Nanobody substitutions against a Demequina ribonuclease regulator domain protein

A leucine in a loop near the end of the target chain is the most distinctive residue of this site, with the starting nanobody's framework and all of its CDR loops gathered around it. The target is a regulator of ribonuclease activity B domain-containing protein from Demequina, possibly a single domain of it. Every structure and outcome here reflects a computer model's reading of the interface, and none is a laboratory measurement.

Target sequence: MGLFSSLTGGRRKRVEPYGLWSDDAEQLERFVERGGAAEVPRDSEFSVSFSKEEAAREAGKALAEQRMRGELVAPSHGVDEWSILIYGRDQPLVPDFLRETVDMVERVAAEHGGEYEGWVAMYTAQEKAEWGVEPLFED

Starting nanobody: EVQLQASGGGLVQAGGSLRLSCAASRSFRLYYAYGWYRQAPGKQRELVASINNEGITKYPDSVKGRFAISRDNAENTVYLQMNSLKPEDTAVYYCNTESRYRDQFWGQGTQVTVSS

Backbone model:
Amino acid sequence: MGLFSSLTGGRRKRVEPYGLWSDDAEQLERFVERGGAAEVPRDSEFSVSFSKEEAAREAGKALAEQRMRGELVAPSHGVDEWSILIYGRDQPLVPDFLRETVDMVERVAAEHGGEYEGWVAMYTAQEKAEWGVEPLFED
Amino acid sequence: EVQLQASGGGLVQAGGSLRLSCAASRSFRLYYAYGWYRQAPGKQRELVASINNEGITKYPDSVKGRFAISRDNAENTVYLQMNSLKPEDTAVYYCNTESRYRDQFWGQGTQVTVSS
């Protein structure tokens, strides 16, 4: 079975020690395995998607009411969905931030007919000093 | 983190063609660029194609005109079309992606073998 056939719309479990959904906990484990120190503050980005502009705009208003910082992104370059990119600025990946942010953005997306697409978090320069790979594109 | 799965490798005669696929587990909105690399035994991994979210592509001289990268964002899949293959193209081919923070994530490789 391919990894991509396991995207879940089914049963999800909270797992220790963070009480995260299991797929988010696995992502955090991989982040730490690659040298990320979860308690060190860093930037992060969370994505939700919608098929219709109006739903995305309503979800964006709801997220703003929750004090979330975000950007509405129109369909472009083969992406046929409206997206909201929600930014975590200078926050550690601990339950008070990560769990609560994922729960909030997923709830708001579902309430407006959208889907939670996941998150990414920055590695600090110190954490990735040994990676040694050039960027794919210059600024 | 996205999980990437490269496939489509195999054995092909020199002058032949192959198309590699790289399926991503997460939306392209979180990842801003994709690249194909290859690594032959005893050599360093090298970039052979890249594409950003605006559709701009880059290739090194060694493959320019023979390789073409493309993406199907609806299926979260990136392709590498390889034409006019040479024995020197024999390698394990890897795809990777890059987040807005310039952090790079790698998939498992697929073997390409070009026989004379």

Numbering runs sequentially along each chain, without an antibody scheme. The target's leucine is Leu136. Each step modifies the best design so far and is compared with it.

The first step puts phenylalanine in place of Leu30 in CDR1 and is predicted to impair binding. The leucine rests on the target's strands at Glu45, Ser47, Gly118, Trp119 and Val120. The ring keeps these partners and adds Phe46, but the binder's Ser27, Lys58 and Tyr101 lose contacts. The extra bulk may disturb the surrounding fit, and leucine stays.

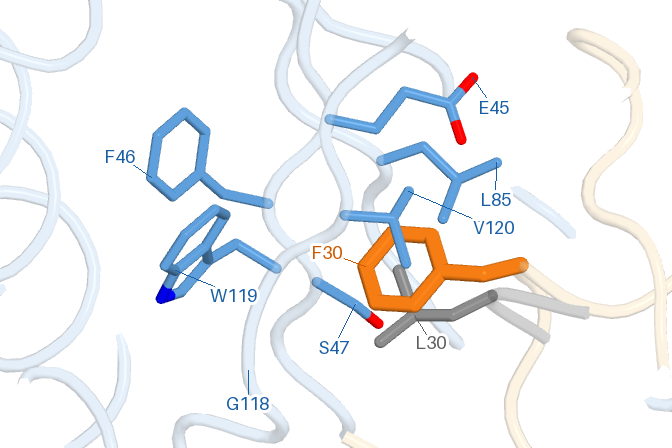
Phenylalanine (orange) in place of Leu30 (gray), with target residues including Glu45, Phe46, Ser47 and Val120 in blue. In every panel, a dashed line is a polar contact in that particular model; the description keeps to bonds found in a majority of the models.

With proline in place of Asp103 in CDR3, predicted affinity is far lower. The aspartate hydrogen-bonds to the backbone of the target's Tyr123 and forms a salt bridge with Lys128, whereas the variant cannot be placed reliably. Proline lacks a backbone NH and restricts the chain, which may distort the loop. It is discarded.

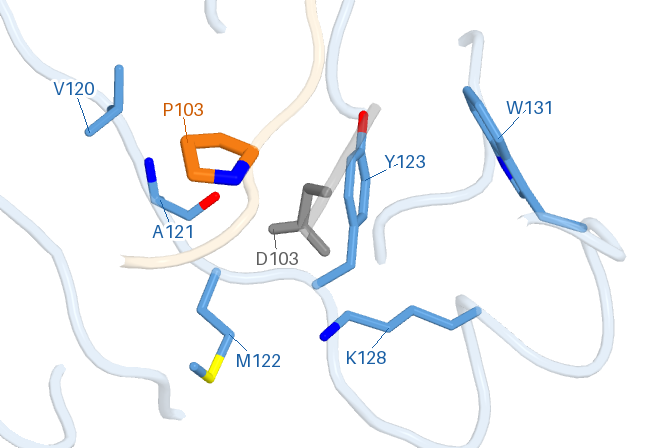
Proline in place of Asp103, with the target's Val120, Tyr123 and Lys128.

Histidine in place of Tyr101, also in CDR3, is predicted to destabilize the complex severely. The tyrosine lies across the target's Asp43, Ser44, Val120, Ala121 and Met122 and hydrogen-bonds to the Ser44 backbone. No dependable arrangement emerges with histidine, whose smaller, more polar ring probably cannot cover this patch.

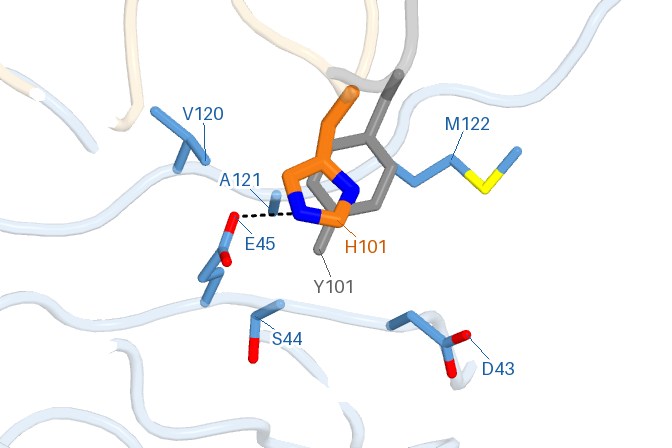
Histidine in place of Tyr101, with the target's Asp43, Ser44, Val120 and Met122.

Aspartate in place of Tyr101 underperforms badly in silico, and its position on the target is likewise uncertain. It removes the ring and would bring negative charge near the target's Asp43. Both replacements suggest a need for a large aromatic surface, and tyrosine is retained.

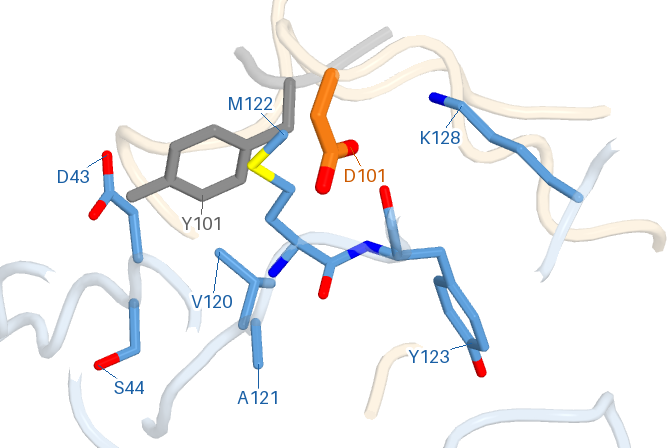
Aspartate in place of Tyr101, laid onto the earlier design's pose, with the target's Asp43, Ser44 and Met122.

The next step combines phenylalanine in place of Arg29 in CDR1 with tyrosine in place of Phe105 in CDR3, and is predicted to diminish binding sharply. Arg29 runs along the target's Val73, Val79 and Ser83 and hydrogen-bonds to the backbones of Ala74 and Glu81, while Phe105 touches Tyr123. The variant has no reliable docking geometry. A phenyl ring cannot supply arginine's hydrogen bonds, but the two substitutions are not tested apart, and neither is kept.

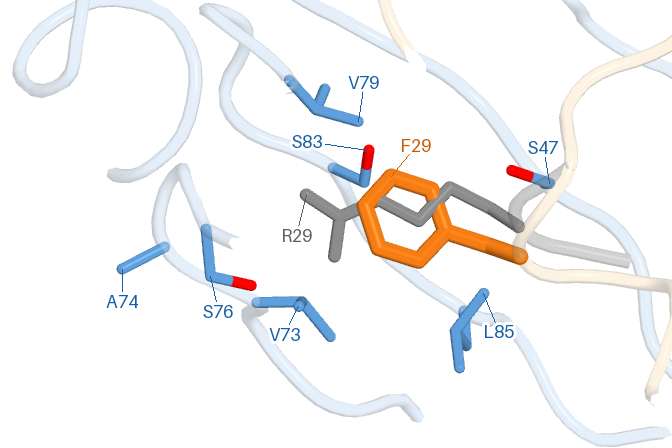
Phenylalanine in place of Arg29, with the target's Val73, Ala74, Val79 and Ser83.

Threonine in place of Ile56 in CDR2, together with histidine in place of Arg102 in CDR3, is predicted to improve binding. The threonine settles against the target's Phe137, which isoleucine only grazes. The histidine keeps the contact with Pro135, gives up a hydrogen bond to the Phe137 backbone, and exchanges the salt bridge to Asp139 for a hydrogen bond. Shorter side chains may suit this target loop, although either substitution could be responsible. Both are carried forward.

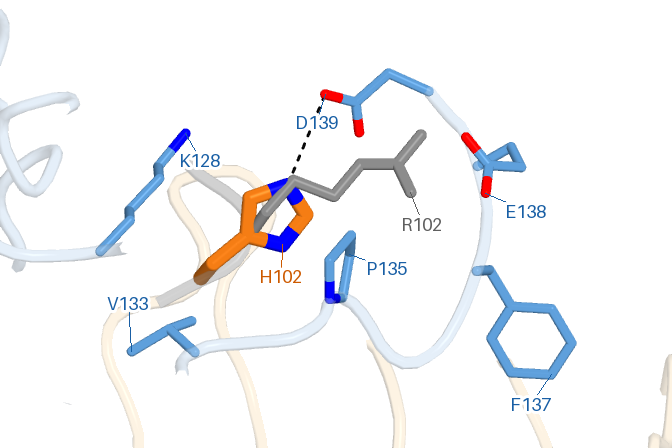
Histidine in place of Arg102, with the target's Pro135, Phe137 and Asp139.

Predicted affinity is much lower with tyrosine in place of Thr56 and leucine in place of Asp103. The tyrosine hardly reaches the target's Phe137. The aspartate, which in this background touches the target's Val120 and hydrogen-bonds to Tyr123, gives way to nonpolar contact with Ala121, Met122 and Tyr123. The binder's His102 also loses its bond to Asp139. Lost polar bonding may contribute, but the effects cannot be separated, and the pair is dropped.

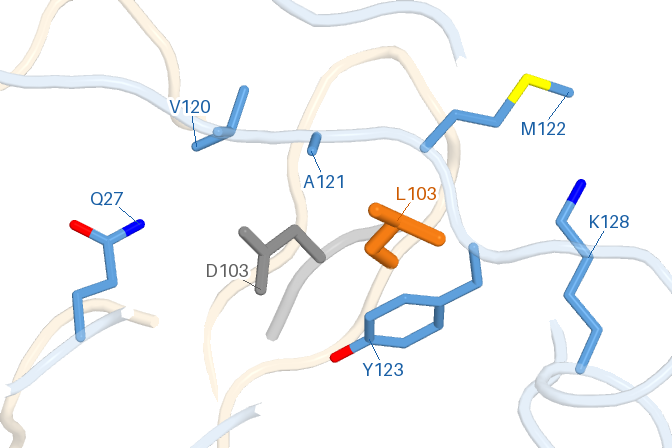
Leucine in place of Asp103, with the target's Val120, Ala121, Met122 and Tyr123.

Threonine in place of Tyr31 in CDR1 outperforms the best design so far in silico and is adopted. The tyrosine leans on the target's Val120, while the threonine has no consistent partner. However, the binder's Phe105 now reaches the target's Val120 and Gln27, and Arg29 gains a hydrogen bond to the Glu81 backbone. Removing the ring may let other side chains seat more closely.

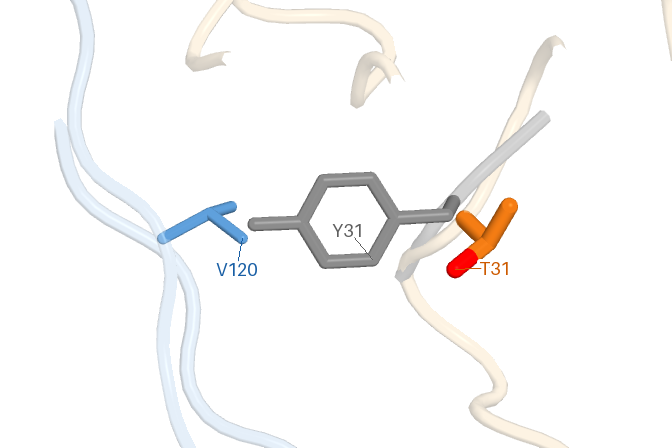
Threonine in place of Tyr31, with the target's Val120.

In CDR2, threonine in place of Asn52 is predicted to boost binding, and it too is kept. It makes less contact with the target's Phe137 than asparagine does, and the binder's Ser50, Thr56 and Lys58 leave that ring. In exchange, the binder's Tyr32 meets Phe137, Leu47 meets Glu134, and Ser50 hydrogen-bonds to the Leu136 backbone. The benefit seems to come from a rearranged grip on the target loop.

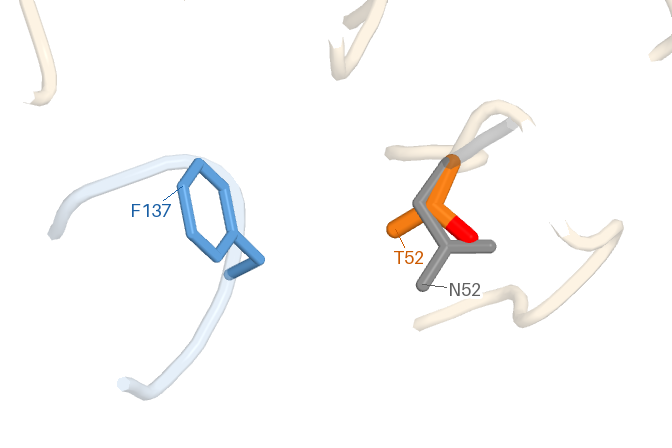
Threonine in place of Asn52, with the target's Phe137.

Aspartate in place of Asn53 in CDR2 leaves predicted affinity essentially unchanged. Both similarly shaped side chains lie against the target's His77, and the binder's Thr52 gains contact with Phe137. The added charge brings no evident advantage, so asparagine remains.

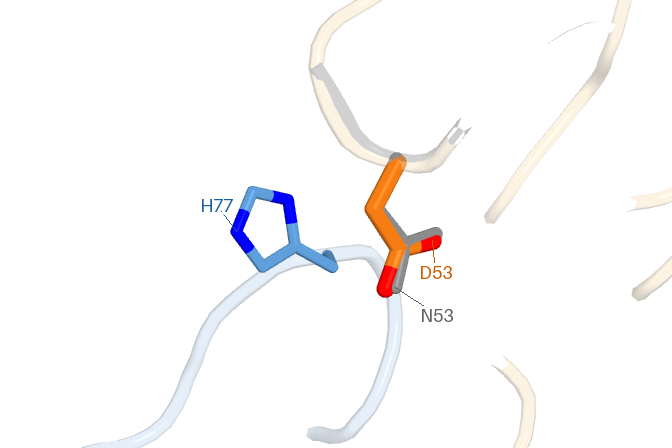
Aspartate in place of Asn53, with the target's His77.

Asparagine in place of Asp103 is predicted to impair binding greatly. It preserves the hydrogen bond that aspartate now makes to the target's Ala121 backbone, but trades contact with Val120 for Tyr123. The binder shifts, losing the salt bridge from its Glu1 to the target's Arg30 and the bond from its Arg26 to the Glu117 backbone. The local contacts do not explain so large an effect, and the substitution is rejected.

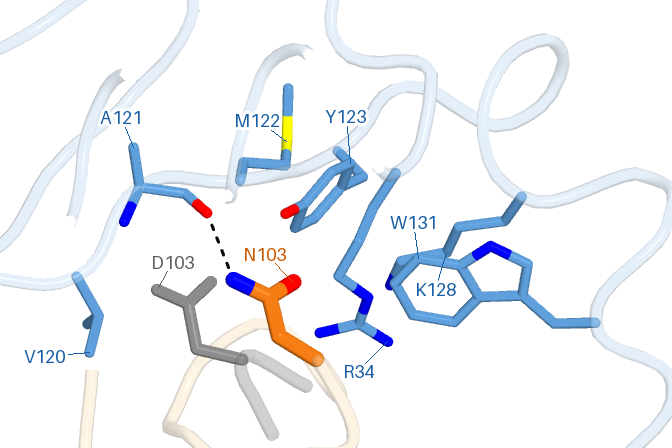
Asparagine in place of Asp103, with the target's Val120, Ala121 and Tyr123.

Serine in place of Asp103 is predicted to stabilize the complex and joins the best design so far. It stays against the target's Val120 without the Ala121 hydrogen bond, and the binder's Phe105 gains contact with the target's Arg30. Neither the charge nor that bond appears essential. A small polar side chain may fit most easily here, though size alone does not distinguish aspartate from asparagine.

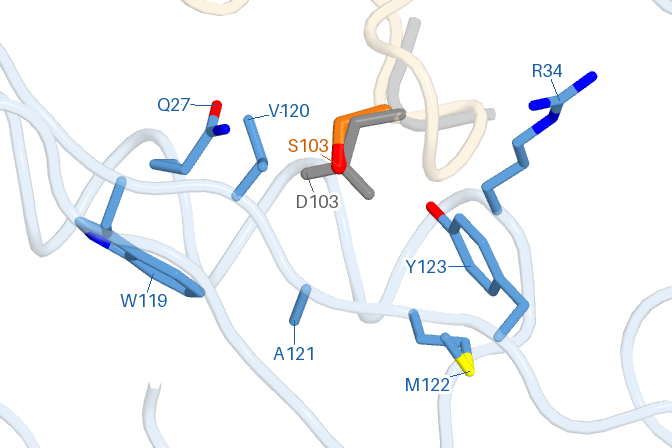
Serine in place of Asp103, with the target's Val120, Ala121 and Tyr123.

Tyrosine in place of Ser99 in CDR3 underperforms by a wide margin in silico. Like serine it touches the target's Val120, and it adds a hydrogen bond to Glu45, but the binder moves on the target. The ring may be too large for the original arrangement, and serine stays.

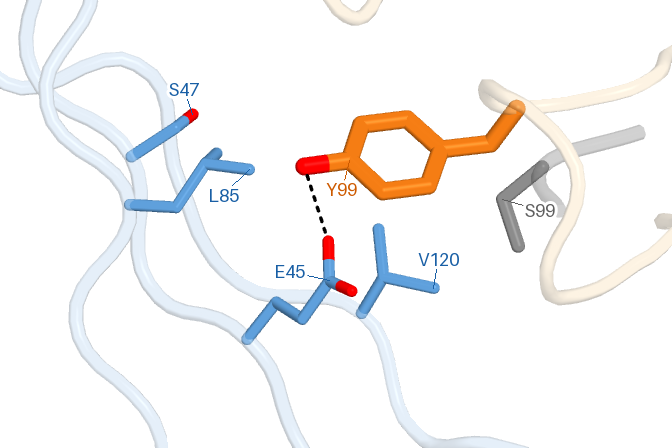
Tyrosine in place of Ser99, with the target's Glu45 and Val120.

Glutamine in place of Arg26 in CDR1, paired with arginine in place of Ser99, is predicted to diminish binding heavily. Before the change, Arg26 hydrogen-bonds to the target's Glu117 backbone and Ser99 sits against Val120. Afterward, no trustworthy complex emerges. Crowding at position 99 would agree with the tyrosine result, but losing Arg26 could also matter. Both are set aside.

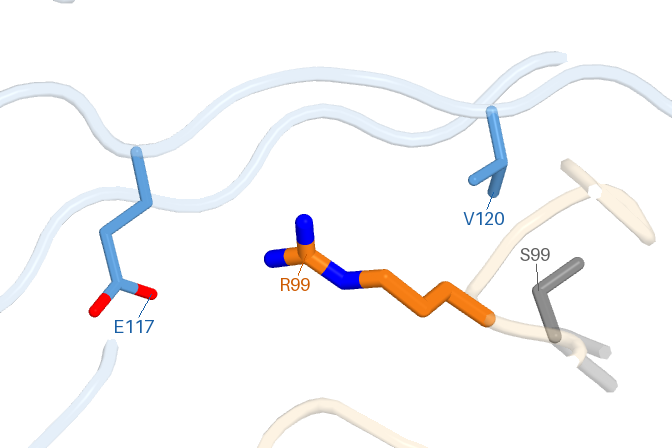
Arginine in place of Ser99, laid onto the earlier design's pose, with the target's Glu117 and Val120.

With tryptophan in place of Ala33 in CDR1, predicted affinity is far lower and the binder's placement becomes uncertain. The alanine's methyl group nestles against the target's Leu136 and Phe137. An indole probably takes the space those residues need, so alanine is retained.

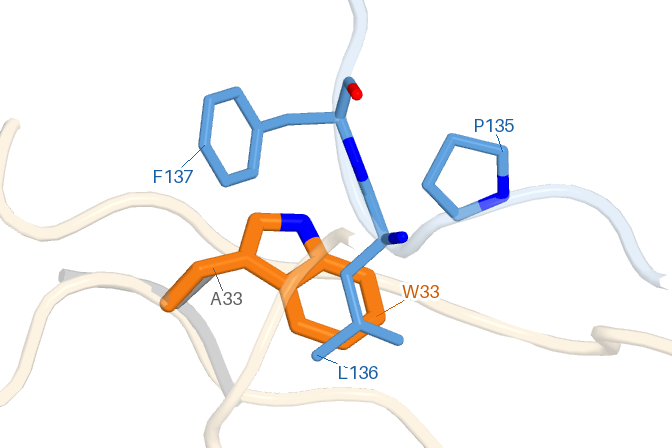
Tryptophan in place of Ala33, laid onto the earlier design's pose, with the target's Pro135, Leu136 and Phe137.

Lysine in place of Arg26 and phenylalanine in place of Tyr32, both in CDR1, are together predicted to impair binding. Lysine replaces the hydrogen bond to the target's Glu117 backbone with a salt bridge to its side chain, while phenylalanine keeps the contact with Phe137. The binder's Glu1 loses its salt bridge to the target's Arg30, and framework Arg71 loses its bond to the His77 backbone. These losses may outweigh the new charge pair. Neither substitution is isolated or kept.

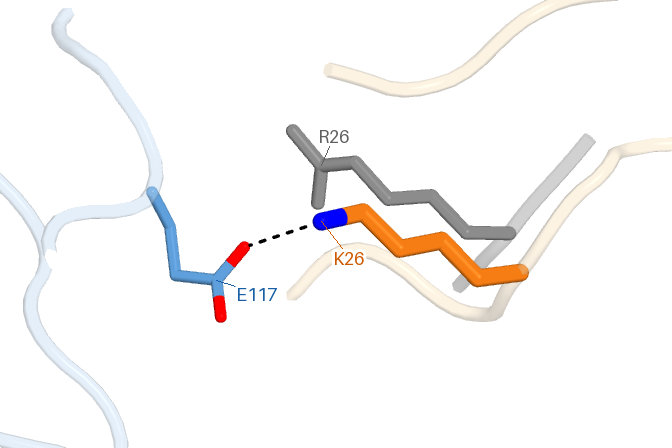
Lysine in place of Arg26, with the target's Glu117.

Serine in place of Thr97 in CDR3 is predicted to destabilize the complex substantially and is not adopted. Threonine only brushes the target's Leu136, and serine has no lasting target contact. Framework Tyr37, however, loses its hold on the target's Val133 and the Glu134 backbone. The direct contact is too slight to explain the outcome, and the branched threonine may instead support the binder's local shape.

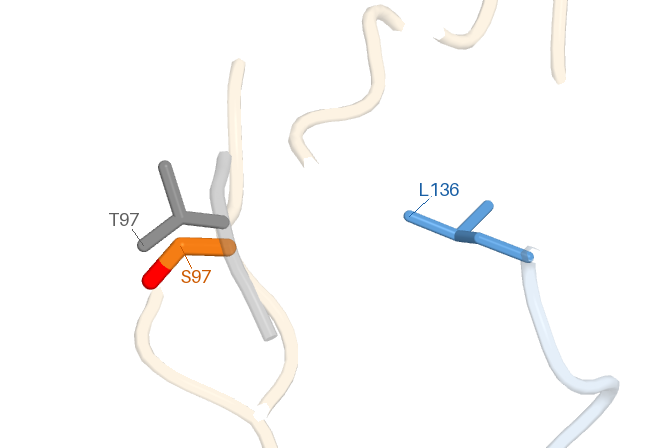
Serine in place of Thr97, with the target's Leu136.

The best design overall carries Thr31, Thr52, Thr56, His102 and Ser103. Its predicted affinity is far higher than that of the starting nanobody, and its interface is modelled with confidence.

Final nanobody: EVQLQASGGGLVQAGGSLRLSCAASRSFRLTYAYGWYRQAPGKQRELVASITNEGTTKYPDSVKGRFAISRDNAENTVYLQMNSLKPEDTAVYYCNTESRYHSQFWGQGTQVTVSS

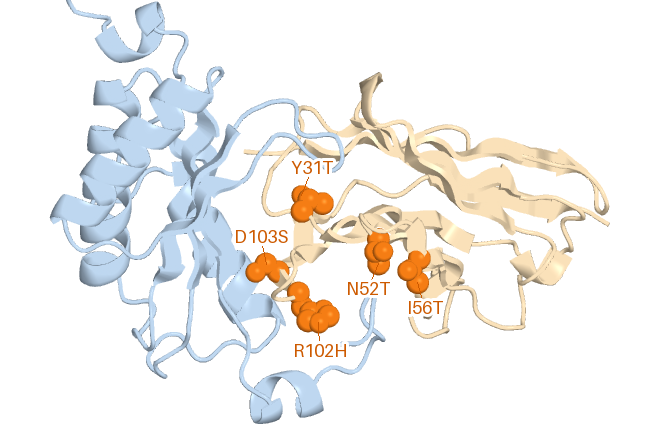
The final complex, with the target in pale blue, the binder in pale orange and the side chains that differ from the start as orange spheres.

The predictions favor a binder that cradles the target's Leu136 and Phe137 with a small residue at position 33, flanked by aromatic Tyr32 and Tyr37, with Ser50 and Glu98 bonding to the loop's backbone. On the strands around the target's Val120, they favor leucine at binder position 30, tyrosine at 101 and small serines at 99 and 103. Arginines at 26 and 29 supply hydrogen bonds to the target's backbone, although each is replaced only alongside another substitution. Threonine is preferred at 31, 52 and 97, and Thr56 and His102 are supported as a pair. The predictions disfavor added bulk at 30, 33 and 99, smaller polar residues at 101, and proline or asparagine at 103. A new local contact is no sure gain on this target, particularly when established contacts are lost elsewhere.